Student: The target is a DJ-1/PfpI family protein from Streptomyces.

Target sequence: MNRPVPTHRIALLAFPGIRAFDVSVITEVWGVDRTDRGVPAFELRRVAAGPAPVPMRGGLALTPDRTLAWLPRAGLVLVPGLDEHTAPAPEPVLAALRRAHARGTAIAALCGGAFTLAQAGLLDGRR

Starting binder sequence: GVADLFADDIPPVEVDPPDAFVASPLFFDGRMYTILLDPDNDPMLQDAETGRVFSRVARKRRH

Here is the predicted structure of the unmutated complex.
Amino acid sequence: MNRPVPTHRIALLAFPGIRAFDVSVITEVWGVDRTDRGVPAFELRRVAAGPAPVPMRGGLALTPDRTLAWLPRAGLVLVPGLDEHTAPAPEPVLAALRRAHARGTAIAALCGGAFTLAQAGLLDGRR
Amino acid sequence: GVADLFADDIPPVEVDPPDAFVASPLFFDGRMYTILLDPDNDPMLQDAETGRVFSRVARKRRH
Repeated sequence: MNRPVPTHRIALLAFPGIRAFDVSVITEVWGVDRTDRGVPAFELRRVAAGPAPVPMRGGLALTPDRTLAWLPRAGLVLVPGLDEHTAPAPEPVLAALRRAHARGTAIAALCGGAFTLAQAGLLDGRR
Repeated sequence: GVADLFADDIPPVEVDPPDAFVASPLFFDGRMYTILLDPDNDPMLQDAETGRVFSRVARKRRH
């Protein structure tokens, strides 16, 4: 019987308005190679609805690695917080989160990213 | 838990809390954690309910 895929494939869910700070936190935890210290080799991908750079505050933009079609490959999905807590995530992002939840994929939210999980309808009994 | 967030299937090691850090809250599976960043060390994870801190490496803190 196949064992579950470990959580070494990590998706950073990227959409307009995500906090650059949270992107950097996720990158430090899962995106910096520390295998010389015995930390596992994670595969972190920035996953967005399309290939265009994702705007962030301060003139920064995040270049995606993958589209939402990649999300089924991830063992952990990370939802960054927002620079403005009132901006809704795009519907394709919310739909992809709902599908990931339905598959049983681990989903975690940084800071105000819990708001995006609420928008997707995922807070009841799953956090 | 903690392993799912942090260390794949390698068990994390409990450590003393760092003296200086940048902190980011993390929600997972109905629990609150705090990611603790110290530029000289690997990031750590604190369970917000117990205050216990976990590391992926048993490494000396900066002196």

Tutor: Every structure and binding outcome here comes from computation rather than experimental measurement.

Student: What do the binder substitutions L37F, A48V and R56F do?

Tutor: They are predicted to strengthen binding, and this variant becomes the baseline. In a binder loop, R56 hydrogen-bonds to the backbone of target V29 but sits near the target's positive R34. F56 gives up that bond, removes the like-charge pairing and nestles against target V29, W30 and F42. On the second strand, F37 meets target E28 and V29, where leucine meets V25 and E28. Position 48 makes no steady contact. A better hydrophobic match plausibly helps, though no substitution is tested alone.

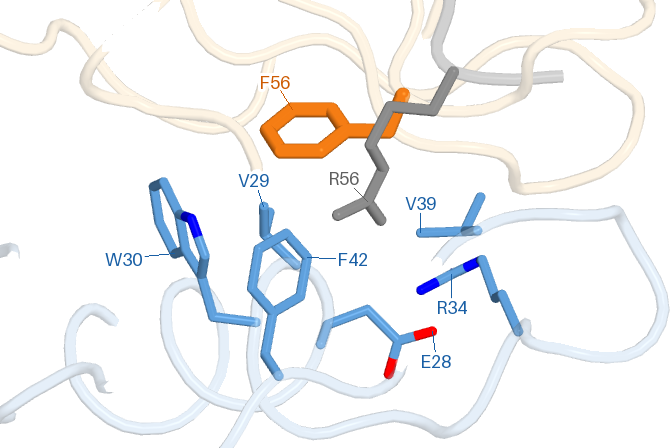
R56F near target V29, W30, R34 and F42, with the old side chain gray, the new one orange and target residues blue. Here and below, any dashes link polar atoms that lie close in one sampled model; only those that persist from model to model count as bonds in the text.

Student: What about F28R, N41S and V57S?

Tutor: Computed binding goes down sharply. On the binder's first strand, F28 covers target A106, I107 and A108; arginine loses I107 and brings charge to a nonpolar patch. S41 lacks asparagine's hydrogen bonds to target E28 and R34, while S57 trades valine's packing against target R37 for a hydrogen bond to its backbone. Binder D42 also loses its salt bridge to R34, so several causes are possible.

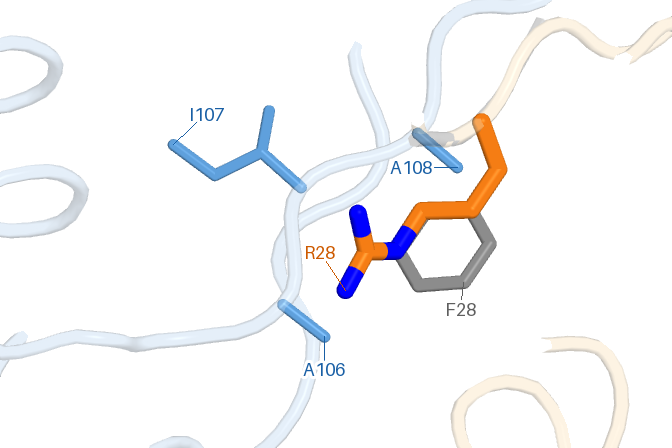
F28R beside target A106, I107 and A108.

Student: How do A7L, F28H and R59M fare?

Tutor: Computed binding is about unchanged, so the baseline stays. Loop residue L7 leaves target P40 for a wider patch including F42 and L76. H28 keeps target A106 and A108 and hydrogen-bonds to the backbone of I107, while M59 rests against target R37 as arginine does. The added contacts bring no clear net benefit.

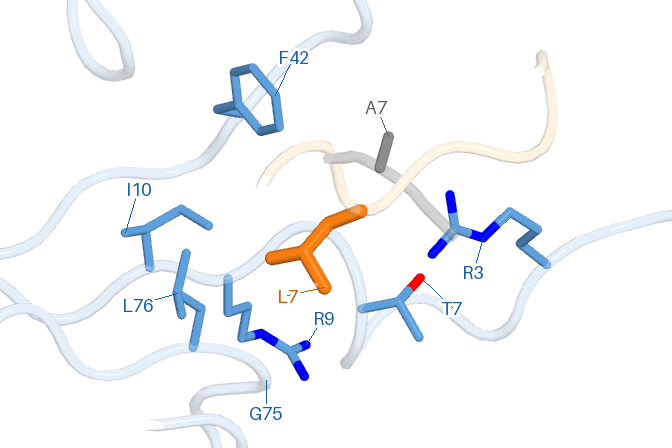
A7L among target T7, I10, F42, G75 and L76.

Student: And S24K, F27L and T34Y?

Tutor: Predicted binding holds roughly level, and they are not kept. K24 gains a salt bridge to target D22 but approaches the target's positive R19, and binder D42 loses its bridge to target R34; these effects may cancel. L27 loses phenylalanine's contact with target L123 but retains the backbone hydrogen bond to A109. Position 34 has no steady contact either way.

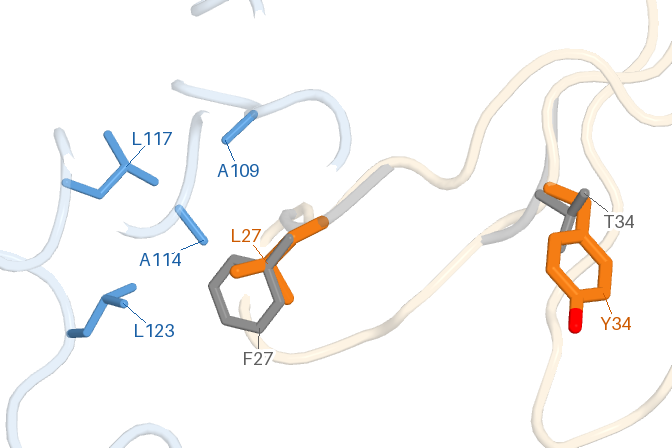
F27L and T34Y, with target A109, A114, L117 and L123.

Student: What happens with G1S, F37L and F56R?

Tutor: This variant is predicted to weaken binding. L37 only grazes the target, and R56 gives up target W30 and again lies near positive R34. Binder D42's salt bridge to target R37 also disappears. Since position 1 makes no steady contact, the reversal supports keeping the two phenylalanines, without separating their contributions.

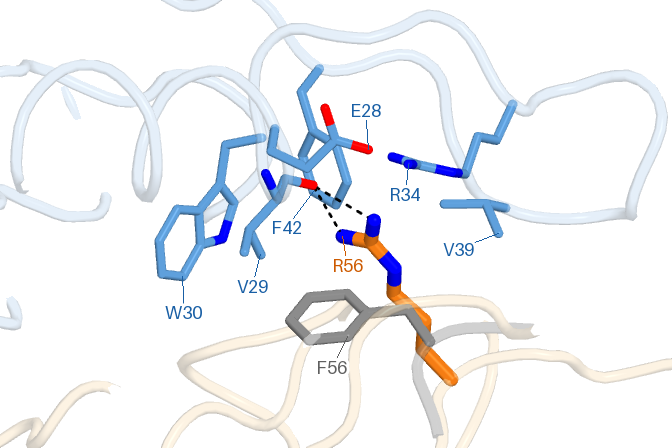
F56R near target V29, W30, R34, V39 and F42.

Student: What follows from L5Q, A23V and P43T?

Tutor: They are predicted to impair binding severely. In the baseline, binder L5 touches target L76, A23 touches target V25, and P43 lies against target V29 and R34. The variant cannot be placed reliably, so its contacts are unknown. Adding polarity or bulk at these largely nonpolar contacts may be responsible.

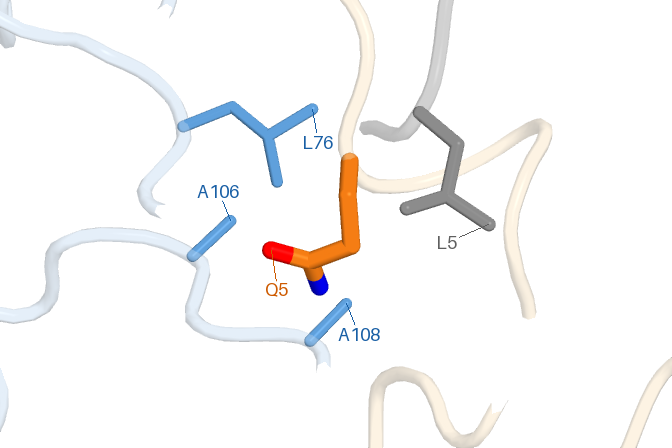
L5Q laid onto the baseline pose, near target L76, A106 and A108.

Student: How about L5Y, A7I and I35W?

Tutor: Computed binding falls steeply. Binder L5, A7 and I35 normally meet target L76, P40 and the V25/L110 pair, respectively. All the replacements are larger, so crowding is conceivable, but there is no dependable pose to show it.

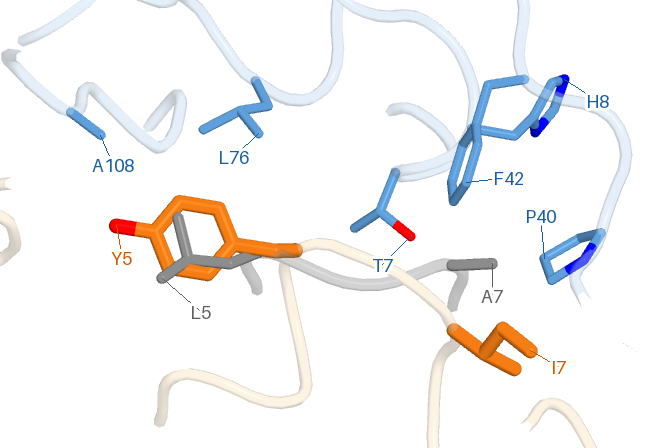
L5Y and A7I, with target P40, F42, L76 and A108.

Student: What do D8S, F27L and F56L change?

Tutor: Predicted binding hardly moves, and the baseline stands. S8 loses aspartate's contacts with target P6 and T7, while L27 keeps its backbone bond to target A109. L56 leaves target V29 and W30 but touches V39 and F42. This suggests that another hydrophobic residue can serve at 56, and that D8's hydrogen bonds are dispensable here.

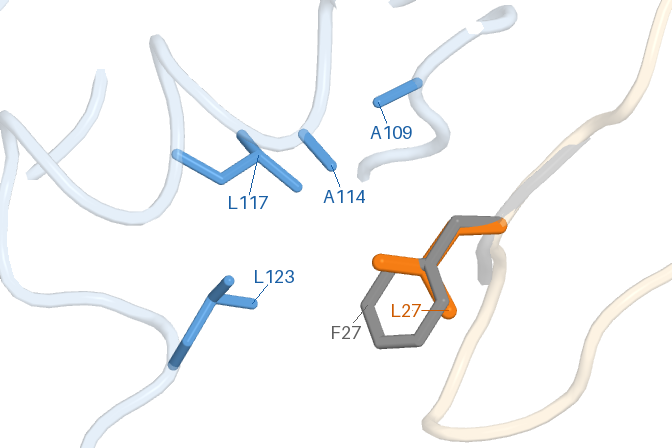
F27L near target A109, A114, L117 and L123.

Student: And D4Y, F6M and F28R?

Tutor: Binding is predicted to weaken greatly. In the baseline, D4 only brushes the target, F6 hydrogen-bonds through its backbone to target T7, and F28 covers target A106 to A108. No trustworthy pose emerges for the variant. Both variants containing R28 fare badly, which casts suspicion on that charge without isolating it.

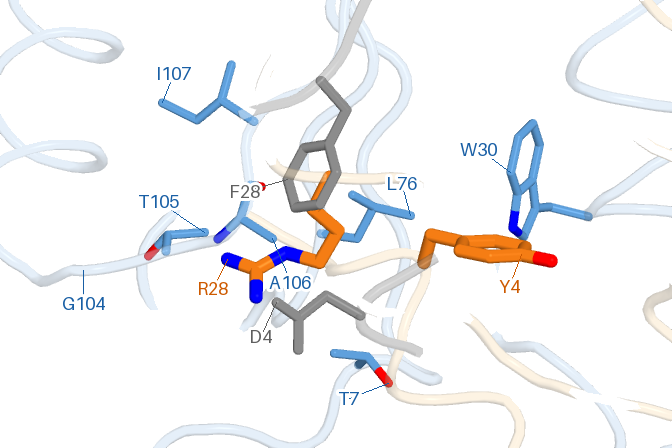
D4Y and F28R laid onto the baseline pose, near target T7, L76, A106 and I107.

Student: What comes of A7L, L26I and R59D?

Tutor: Computed binding stays much the same, so none is carried forward. I26 meets target A108 and L110 just as leucine does, consistent with a conservative hydrophobic swap. L7 adds target H8 and F42 to its P40 contact. D59 only skims target R37, forming no salt bridge despite the opposite charge.

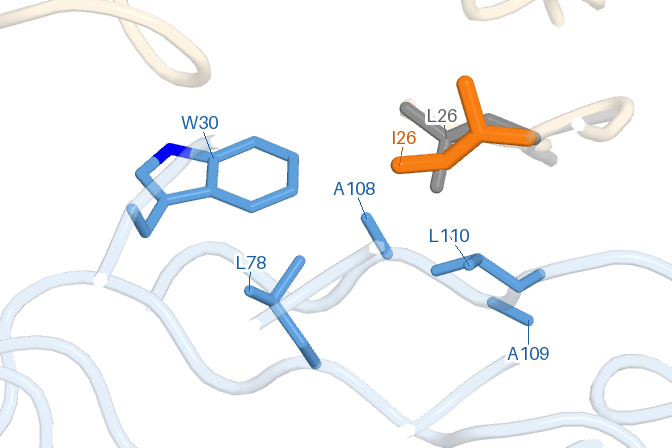
L26I among target W30, L78, A108 and L110.

Student: What about I10Q, F27L and A58P?

Tutor: Computed binding goes up, making this the baseline. Loop residue P58 settles against target G38, whereas alanine scarcely reaches R37. Q10 keeps the contact with target P40, and L27 keeps the backbone bond to target A109 while losing L123. Proline may steady the loop, and F27L also appears in variants with little net change, but the gain belongs to the combination.

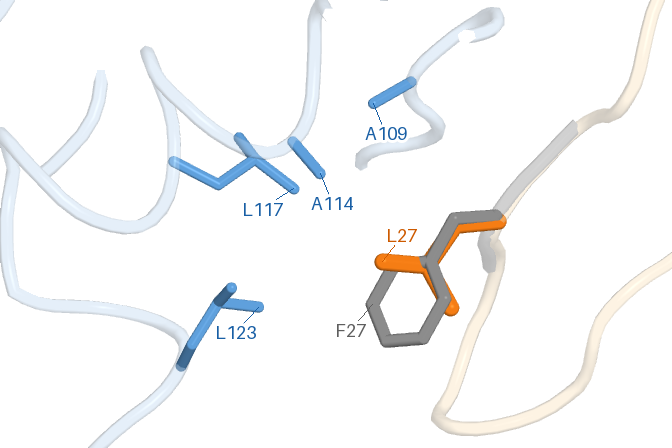
F27L with target A109, A114, L117 and L123.

Student: How do D4Y, P25V and P43W fare?

Tutor: They are predicted to weaken binding substantially. V25 retains the backbone bond to target C111 but loses proline's packing there. On the third strand, W43 exchanges target R34 for E28, while Y4 reaches target P4. The binder shifts, and its A7 and D8 lose contacts. Losing the compact, rigid prolines may disturb how it sits.

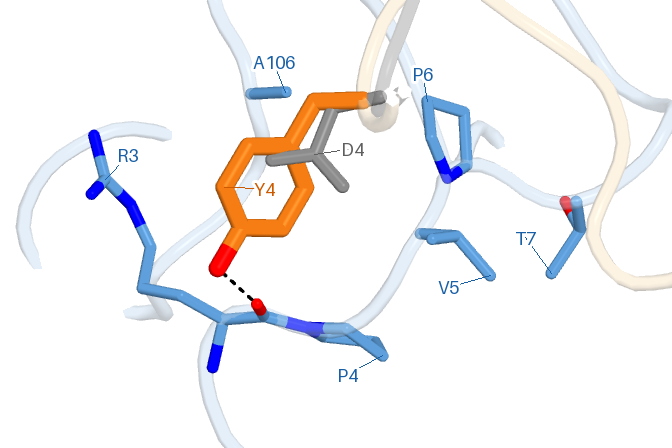
D4Y near target P4, P6, T7 and A106.

Student: And F6I, F28S and P58L?

Tutor: Computed binding drops a long way. The substitutions remove the ring covering target A106 to A108, the proline against target G38, and the ring of a residue whose backbone bonds to target T7. Small, polar serine may cover its patch poorly, but the variant's placement is too uncertain to confirm that.

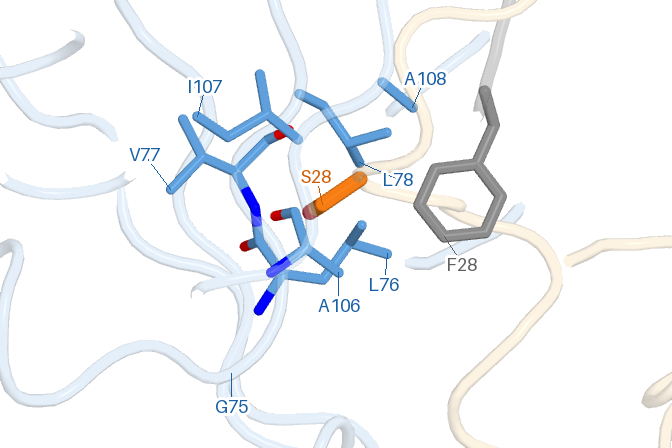
F28S laid onto the baseline pose, near target L76, A106, I107 and A108.

Student: What happens with D29N, F37Y and D40N?

Tutor: These are predicted to impair binding markedly. F37 sits against target E28 and V29, whereas Y37 makes only glancing contacts, and binder N41 loses its hydrogen bond to E28. Positions 29 and 40 have little contact before or after. The added hydroxyl may fit poorly, although removing negative charges near target R126 and R37 could also matter.

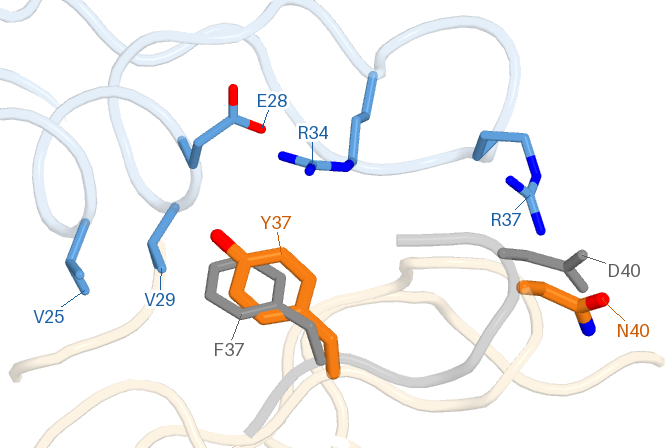
F37Y and D40N, with target E28, V29, R34 and R37.

Student: What do G30S, P43V and V57I do?

Tutor: Computed binding goes down heavily. V43 keeps target V29 but loses R34, I57 moves from target V39 to R37, and binder N41 again loses its bond to target E28. Position 30 has no steady contact, though replacing glycine, like replacing proline, could alter the binder's backbone.

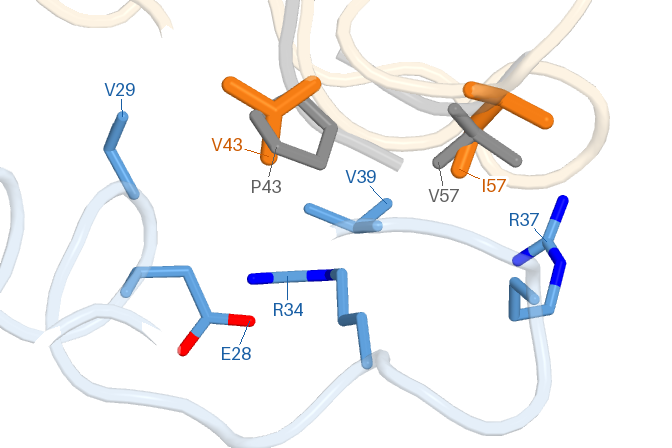
P43V and V57I near target V29, R34, R37 and V39.

Student: How about Q10I, F28H and P43V?

Tutor: The variant is predicted to weaken binding by a wide margin. The contacts do not explain it well: I10 still meets target P40, V43 retains target V29 and R34, and H28 swaps packing against target I107 for a bond to its backbone. Binder I10 and H28 occur together earlier without evident harm, so suspicion falls on losing the backbone constraint of P43.

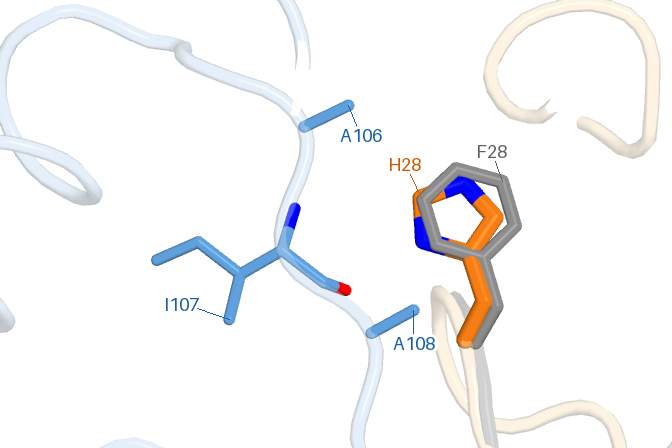
F28H beside target A106, I107 and A108.

Student: And L5F, S24A and F28L?

Tutor: They are predicted to improve binding and join the baseline. F5 keeps leucine's backbone bond to target W30 and its contact with L76, and its ring also lies against W30 and A108. L28 loses target I107 but still covers A106 and A108, while A24, like serine, makes only light contact. Fuller coverage of this hydrophobic patch is a plausible reason, with no single substitution isolated.

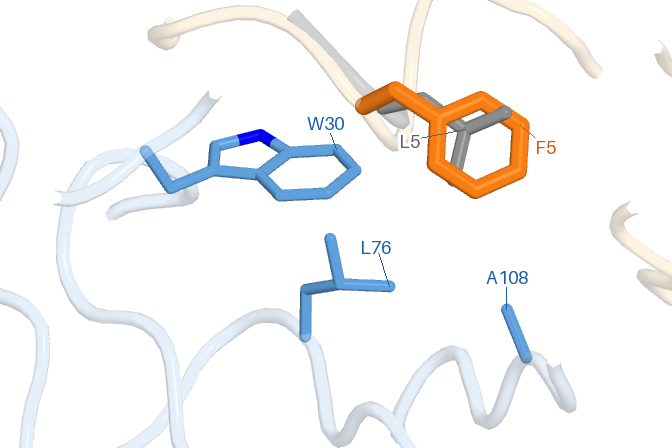
L5F among target W30, L76 and A108.

Student: Which design comes out best overall?

Tutor: That variant does, with computed binding far above the start and a confidently predicted interface. It carries L5F, I10Q, S24A, F27L, F28L, L37F, A48V, R56F and A58P.

Final sequence: GVADFFADDQPPVEVDPPDAFVAAPLLLDGRMYTILFDPDNDPMLQDVETGRVFSFVPRKRRH

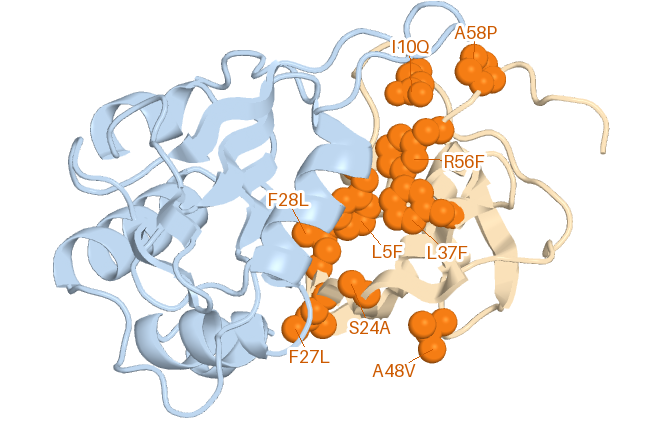
The final complex, with the target pale blue, the binder pale orange and side chains that differ from the start as orange spheres.

Student: What does this target want from a binder?

Tutor: The predictions favor a paired strand surrounded by hydrophobic contacts. Binder P25 and L27 form backbone hydrogen bonds with target C111 and A109, and position 27 accepts phenylalanine or leucine. Leucine or isoleucine at 26, leucine or phenylalanine at 28, and phenylalanine at 5 cover the target surface around W30, L76, A106, A108 and L110. Binder I35, F37 and a hydrophobic residue at 56 extend that coverage over target V25, V29 and F42. Alongside, binder N41 and D42 provide polar partners for target E28, R34 and R37, with binder P43 and P58 fitting nearby.

The predictions argue against arginine at 28 or 56, serine at 28, glutamine or tyrosine at 5, tyrosine at 37, and replacing P43, which accompanies a large drop every time. Each warning comes from substitutions made in groups, so it remains an inference.